Side-chain replacements in a nanobody against a nucleotidyltransferase domain-containing protein

The chemical problem at this site was to cover greasy and charged surface with the same small binder. The target, a nucleotidyltransferase domain-containing protein from the Bacteroidota/Chlorobiota group, presented a helix bearing leucine, tryptophan and methionine beside strands and loops dotted with acids and arginines. Burying nonpolar groups is generally favorable, whereas stripping water from polar ones is costly unless they find a partner.

Target sequence (possibly one domain of the protein): MDQAAVLEIVHRYAEAIREKFEFNRLFLFGSYAKGSFHEDSDIDIAVVFSDFDNALYMQWELMRLRRDLDIRIEPHPFRERDFEVSNPLVHEILQSGLEIKAEKVQH

Starting nanobody (VHH): QVQLQESGGGLVQAGGSLRLSCTYSGQISSIRSLGWFRQAPGKERETVATIFVRTGFTQYADAVKGRFTISRDNAKDTVYLEMNSLKPEDTAVYYCASYNIIGGRLLDPNWGQGTQVTVSS

Backbone model:
């Protein structure tokens, strides 16, 4: 599966999340963003929210939303205040990740 | 099919320190994240700290940030909560929890039985 096909899956996933939750930013990162992927690679997605109380339950909710899309999706929820470049994972996401912007639908 | 067992709770004076341990066993490769939660009498269970297994990324409740540290020891199949500068309001039963994927199926979060932490003034 090439990167363009994965990006289509990620856009559909972002739409599914937005139907239930407000989020600020969403990124594809990891092997699919870097081009080092293979058939069994996870589709790593960072989702940045203004706030939430329970990261375990937020990740669990995001995992439920992948069921009708692609089981390779691995969601990573962040609170905005924890999404800082001083964190090595956040630095990687900002350095090599692909941000999925909400676009105005003209269809 | 993941078993979680907490230990290390006890009575400590304000300003003191404790380290909690949560040993996990069973299908441990299915664990995606681990967390510490607490519940004081008459209150709802609240998040203390979480760690994502694959990335090592950690998040903390505001009330404990800078005082508590979550960490994981893969060789011992154990997640720790280092608690420093303890306050009476930290008194609670502390629970370890995980979420798991087994056979492609997402399971409800799994909980340990809890360990009591009591901080005296």
């Amino acid at each position: 599966m090439d990167q363009a096909a994965v990006l289509e899956i990620v856009h559909r996933y972002a739409e599914a999340i937005r139907e239930k939750f407000e989020f600020n930013r969403l990124f594809l990162f990891g092997s699919y963003a870097k081009g080092s992927f293979h058939e069994d690679s996870d589709i790593d997605i960072a989702v940045v929210f203004s706030d939430f109380d329970n990261a375990l339950y937020m990740q669990w909710e995001l995992m439920r939303l992948r069921r009708d899309l692609d089981i390779r999706i691995e969601p990573h929820p962040f609170r905005e205040r924890d999404f800082e470049v001083s964190n090595p994972l956040v630095h990687e996401i900002l350095q090599s990740g692909l941000e999925i912007k909400a676009e105005k639908v003209q269809h | 099919q993941v078993q979680l067992q907490e230990s290390g709770g006890g009575l400590v004076q304000a300003g003191g320190s404790l380290r909690l341990s949560c040993t996990y066993s069973g299908q441990i490769s299915s664990i995606r994240s681990l967390g510490w939660f607490r519940q004081a009498p008459g209150k709802e269970r609240e998040t203390v700290a979480t760690i994502f297994v694959r990335t090592g990324f950690t998040q903390y409740a505001d009330a404990v940030k800078g005082r508590f540290t979550i960490s994981r020891d893969n060789a011992k199949d154990t997640v720790y909560l280092e608690m420093n500068s303890l306050k009476p309001e930290d008194t609670a039963v502390y629970y370890c929890a995980s979420y798991n994927i087994i056979g492609g199926r997402l399971l409800d979060p799994n909980w340990g039985q809890g360990t009591q932490v009591t901080v005296s003034s």

Every structure and binding outcome here was a computational estimate, and none was measured. Numbering runs sequentially along each chain and follows no antibody scheme.

In the starting model, the binder's CDR3 loop lay against the target helix from Leu56 to Arg64. CDR2 reached target Pro77, Phe78 and Leu89, and its Arg54 formed salt bridges with target Asp42 and Asp44. The framework took part too, with binder Asp62 and Lys65 pairing with target Arg81 and Asp82, respectively. Each round was built on, and compared with, the best design so far, called the parent.

1. With p.Phe52Tyr in CDR2, predicted affinity decreased. Binder Phe52 had rested against target Ala55 and Pro77, but the variant could not be placed reliably, so its contacts were unknown. Tyrosine adds only a hydroxyl, which may have lacked room or a partner beside those nonpolar residues. The starting design remained the parent.

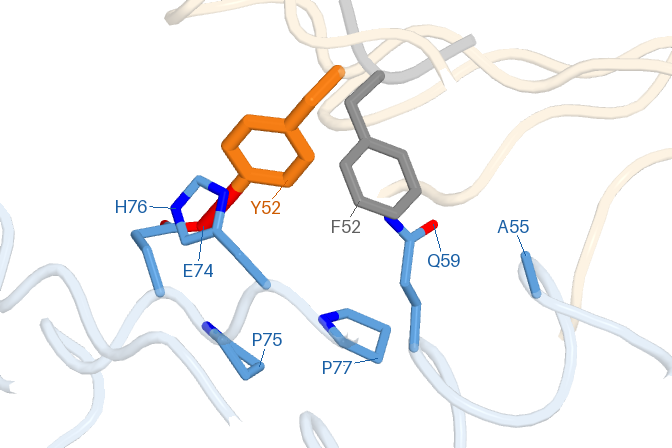
The p.Phe52Tyr replacement, with the old side chain in gray, the new one in orange and target residues including Ala55, Gln59 and Pro77 in blue. Here and below, any dashes link polar atoms that lie close in one sampled model; a bond that most other predictions lack is treated as absent in the text.

2. The CDR2 pair p.Thr50Ile + p.Phe57Gln came out far behind in the prediction. In the parent, Thr50 touched target Ala55, while Phe57 sat among target Phe78, Asn87 and Leu89. No trustworthy arrangement emerged for the variant. Taking an aromatic ring from a largely greasy patch could have hurt, as could enlarging residue 50, but this round did not separate the effects.

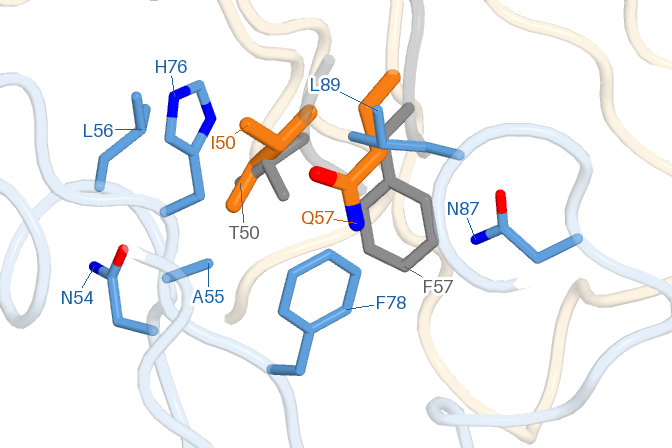
The p.Thr50Ile + p.Phe57Gln pair, shown with target residues including Ala55, Leu56, Phe78, Asn87 and Leu89.

3. In CDR3, p.Leu106Pro + p.Asp108Glu was predicted to stabilize the complex. Leu106 had contacted target Trp60, Met63 and Arg64, and proline kept Met63 and Arg64. The longer Glu108 lay against Trp60, which aspartate had only grazed, and the backbone of binder Gly104 gained a hydrogen bond to target Arg66. Proline may have stiffened the loop while glutamate supplied reach, though neither could be credited alone. Both were carried into the new parent.

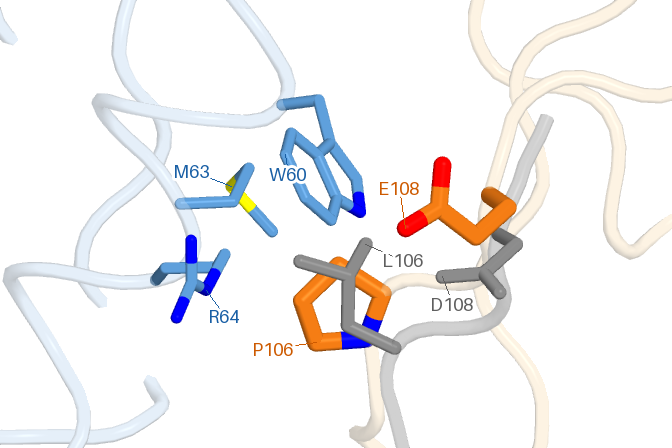
The p.Leu106Pro + p.Asp108Glu pair beside target Trp60, Met63 and Arg64.

4. Predicted affinity fell sharply with p.Phe52Ile in CDR2. In this parent's model the ring leaned on target Gln59, whereas isoleucine only brushed target His76. A shorter, branched side chain apparently could not fill the same space. Together with the tyrosine result, this suggested a preference for an unsubstituted ring, and Phe52 stayed.

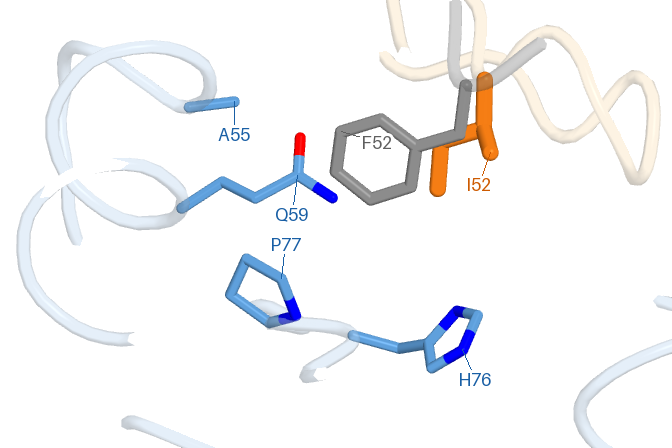
Close-up of p.Phe52Ile with target Ala55, Gln59, His76 and Pro77.

5. The CDR3 replacement p.Tyr99Asp was predicted to destabilize the complex greatly. Tyr99 had spanned target Leu56, Gln59, Trp60 and Met63, while aspartate held no consistent contact. Binder Phe37 also parted from target Asn54 and binder Thr50 from target Ala55, and binder Lys65 came near the likewise positive target Arg79. Putting a small acid opposite a hydrophobic helix face seemed to disturb the wider interface, and the variant was dropped.

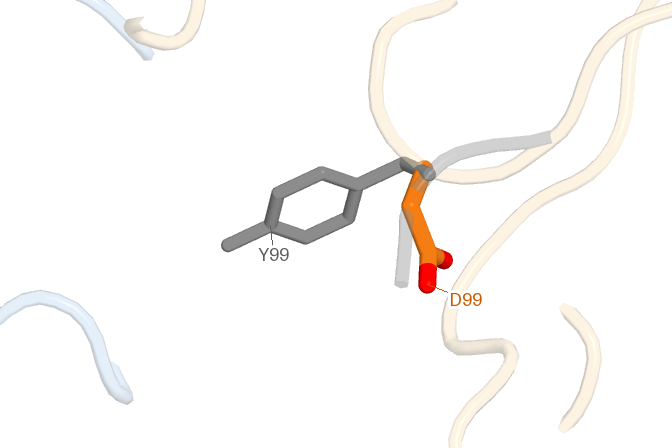
The p.Tyr99Asp replacement, with the old binder laid onto the new pose and no target residue close enough to be drawn.

6. On its own, p.Thr50Leu in CDR2 finished far behind the parent in the prediction. Threonine had fitted against target Ala55 and Leu56, and the leucine variant gave no dependable binding geometry. Those nonpolar neighbors might seem to invite leucine, but the space may have been too tight for it. Thr50 was retained.

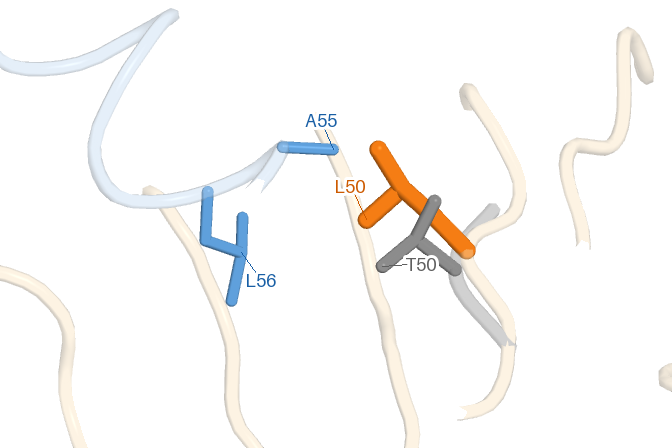
Close-up of p.Thr50Leu beside target Ala55 and Leu56.

7. At the same position, p.Thr50His brought a large decrease in predicted affinity and was discarded. Histidine still touched target Ala55 and Leu56, so the contacts did not explain the loss. Isoleucine, leucine and histidine are all larger than threonine and lack its hydroxyl, so either feature could have mattered.

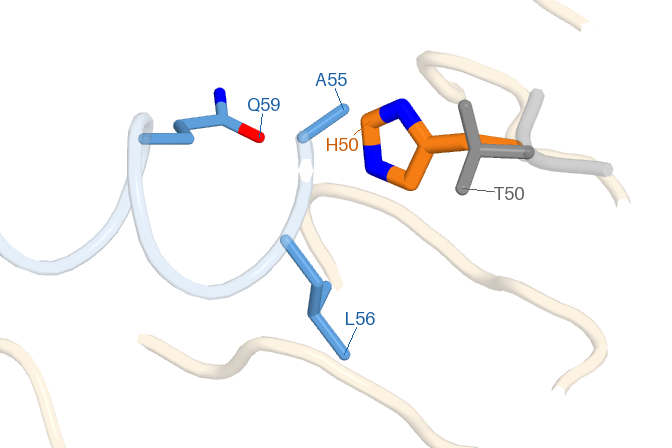
The p.Thr50His replacement with target Ala55, Leu56 and Gln59.

8. In CDR1, p.Ser33His was predicted to be strongly destabilizing. Serine had nestled against target Leu56 and hydrogen-bonded to target Gln59. The variant's position on the target was too uncertain to interpret, although an imidazole ring would plausibly struggle to make that bond from a space suited to serine. The parent was kept.

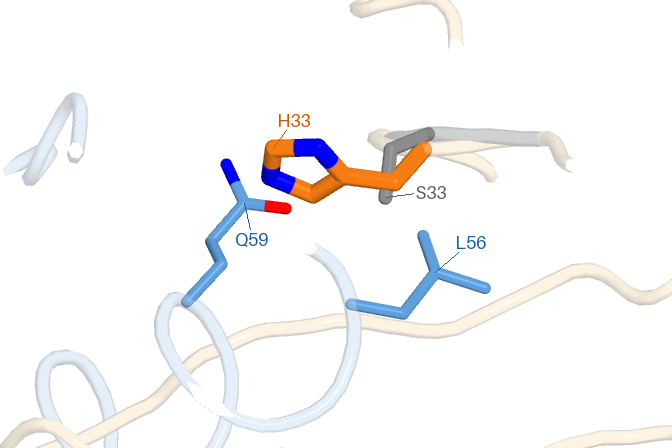
The p.Ser33His variant laid onto the earlier design's pose, with target Leu56 and Gln59.

9. Combining p.Arg32Ala + p.Phe52Ile, in CDR1 and CDR2, lowered predicted affinity steeply. Arg32 had formed a salt bridge with target Glu74, and alanine found no lasting partner. Ile52 merely skimmed target Gln59 and His76, where the ring had pressed on Gln59. Binder Asp62 gained a salt bridge to target Arg79 and contact with Arg81, without rescuing the variant. Because p.Phe52Ile had already done badly alone, the cost of losing Arg32 remained unknown.

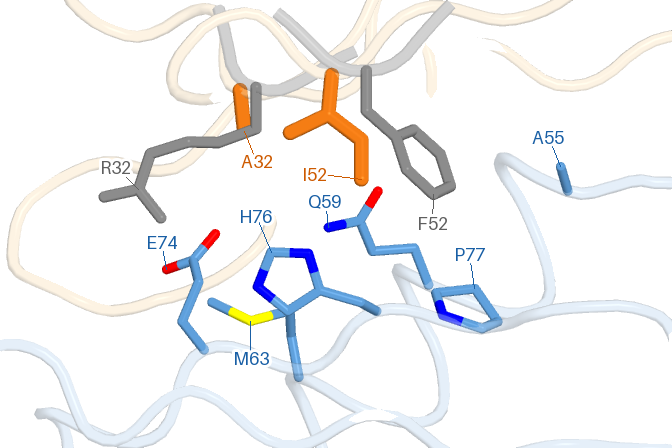
The p.Arg32Ala + p.Phe52Ile pair, with target residues including Gln59, Glu74 and His76.

10. With p.Gly104Phe in CDR3, the design came out ahead in the prediction. The glycine backbone's hydrogen bond to target Arg66 gave way to contact between the new ring and target Ile71. Covering this nonpolar loop residue may have made up for the lost bond. The variant became the parent.

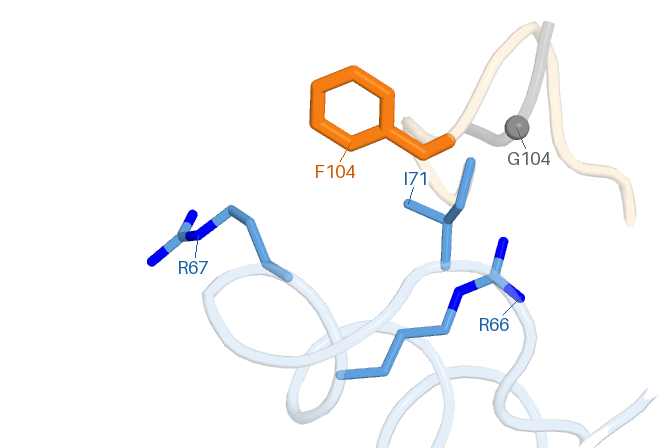
Close-up of p.Gly104Phe with target Arg66, Arg67 and Ile71.

11. The CDR2 replacement p.Phe57Trp caused a large drop in predicted affinity. Tryptophan kept the contacts with target Phe78 and Leu89 but lost Asn87, while the binder's own Gln59 came against target Arg79. The bulkier indole may have sat differently in a spot that suited phenylalanine, so being aromatic did not appear to be enough. Phe57 was kept.

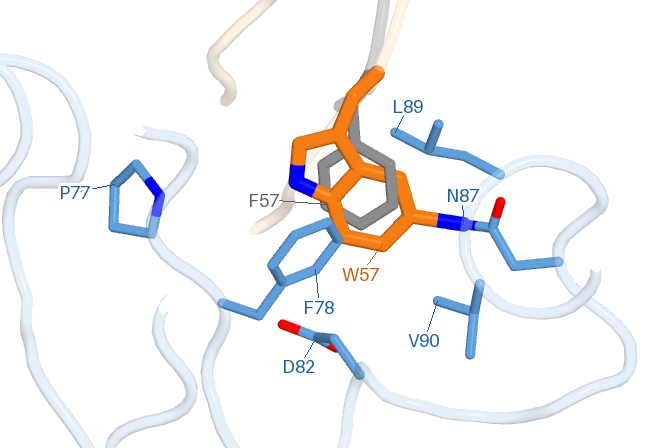
The p.Phe57Trp replacement among target residues including Phe78, Asp82, Asn87 and Leu89.

12. Together, p.Thr55Asp + p.Tyr99Asn, in CDR2 and CDR3, were predicted to destabilize the complex severely. Asp55 retained threonine's contact with target Leu89 and added a hydrogen bond to target His76. Asn99 still touched target Leu56 and Trp60 and hydrogen-bonded to target Gln59 and the Leu56 backbone. It no longer reached target Met63, which binder Arg32 now contacted. The new bonds may not have repaid the lost ring and the cost of dehydrating polar groups. Neither replacement could be blamed alone, and neither was kept.

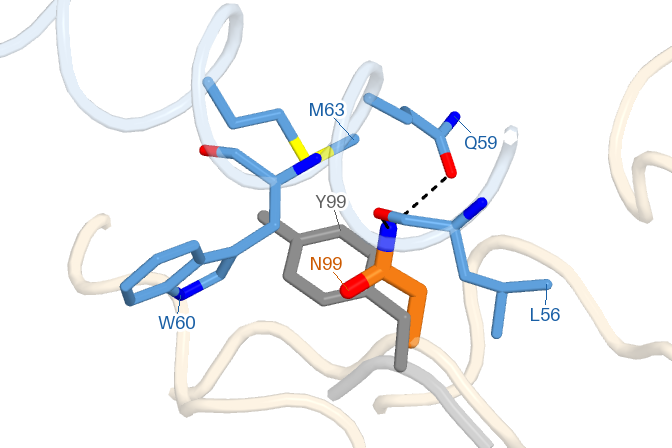
Close-up of p.Tyr99Asn with target Leu56, Gln59, Trp60 and Met63.

13. The single CDR2 replacement p.Thr55Gln trailed the parent by a wide margin in the prediction. Glutamine kept target Leu89 and also reached His76. Elsewhere, binder Ser33 lost contact with target Leu56, binder Thr47 lost a hydrogen bond to target Asp53, and binder Gln59 left target Phe52. Accommodating the longer side chain may have shifted the whole nanobody. The parent was unchanged.

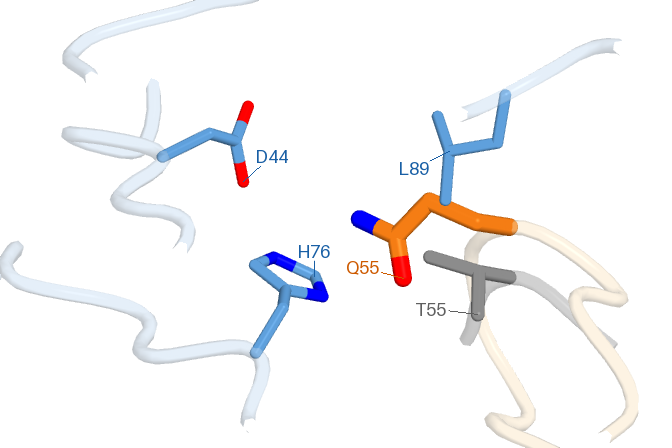
The p.Thr55Gln replacement near target Asp44, His76 and Leu89.

14. With p.Tyr99Phe in CDR3, predicted affinity increased. Phenylalanine covered target Leu56, Gln59, Trp60 and Met63 just as tyrosine had. Binder Glu108 now lay against target Tyr57 and hydrogen-bonded to it, while the salt bridge from binder Lys65 to target Asp82 disappeared. Read alongside the aspartate and asparagine variants, this suggested that the ring did the work and the hydroxyl was dispensable. Phe99 passed into the new parent.

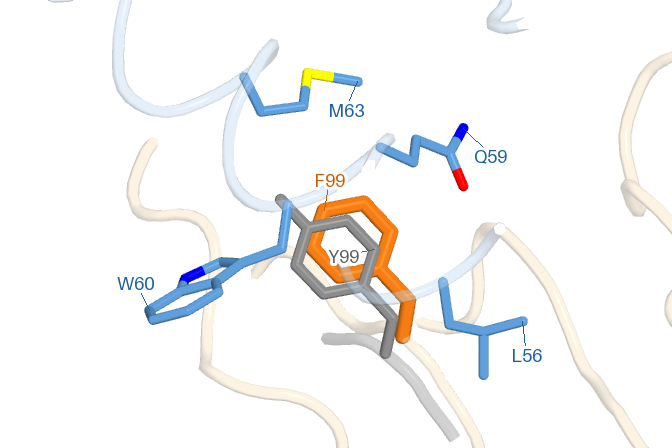
The p.Tyr99Phe replacement against target Leu56, Gln59, Trp60 and Met63.

15. In CDR1, p.Ser33Thr greatly decreased predicted affinity. Threonine preserved both the contact with target Leu56 and the hydrogen bond to target Gln59, so the local picture offered no explanation. Farther away, binder Thr47 lost a hydrogen bond and close contact with target Asp53, and binder Glu108 lost its bond to target Tyr57, although binder Lys65 regained target Asp82. Even an extra methyl group may have altered how the binder sat. Ser33 remained.

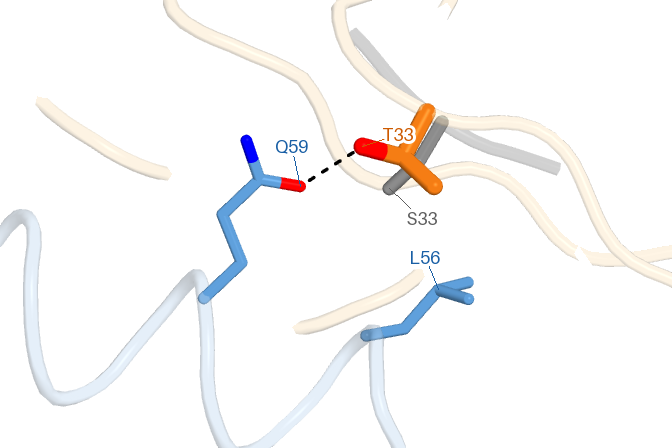
Close-up of p.Ser33Thr with target Leu56 and Gln59.

16. The CDR3 reversion p.Phe104Gly left predicted affinity essentially unchanged. Contact with target Ile71 was lost, and the backbone hydrogen bond to target Arg66 returned. The interactions seemed roughly interchangeable in this background, so the advantage seen in round 10 may have depended on context. The parent kept Phe104.

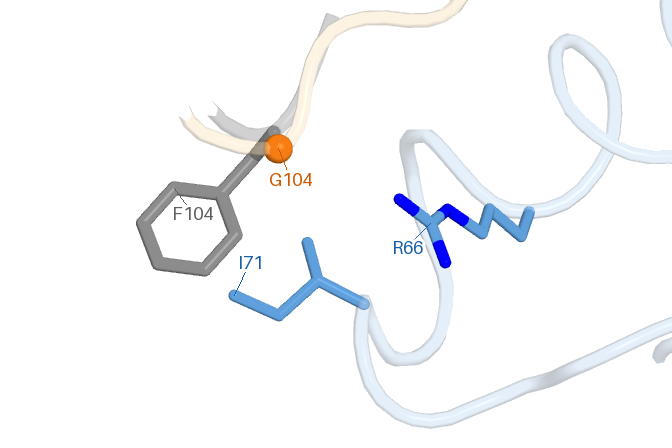
The p.Phe104Gly replacement with target Arg66 and Ile71.

The best design overall came from round 14 and carried p.Tyr99Phe + p.Gly104Phe + p.Leu106Pro + p.Asp108Glu, all in CDR3. It came out far ahead of the starting nanobody in the prediction, and its interface was modelled with confidence.

Final sequence: QVQLQESGGGLVQAGGSLRLSCTYSGQISSIRSLGWFRQAPGKERETVATIFVRTGFTQYADAVKGRFTISRDNAKDTVYLEMNSLKPEDTAVYYCASFNIIGFRPLEPNWGQGTQVTVSS

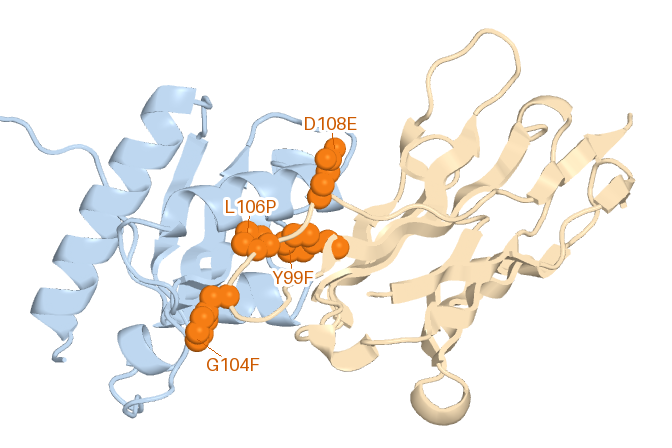
The whole final complex, with the target in pale blue, the binder in pale orange and the side chains that differ from the start as orange spheres.

Against this target, the predictions favored a largely nonpolar CDR3 over the helix containing target Leu56, Trp60 and Met63. That meant phenylalanine at binder position 99, supported by Ile101 and Pro109, with Pro106 and Glu108 favored as a pair. Position 104 was more forgiving, accepting either a ring against target Ile71 or a glycine bonded to target Arg66.

In the binder's other loops, the predictions favored small hydroxyl-bearing residues at Ser33, Thr50 and Thr55, and plain phenyl rings at Phe52 and Phe57. Salt bridges from binder Arg54 to target Asp42 and Asp44, and from binder Asp62 to target Arg81, were present in the final model, though no replacement tested them. The changes to avoid, by these predictions, were extra bulk at binder positions 33, 50 and 55, larger rings or nonaromatic residues at 52 and 57, and small polar residues at 99, even when they offered new hydrogen bonds.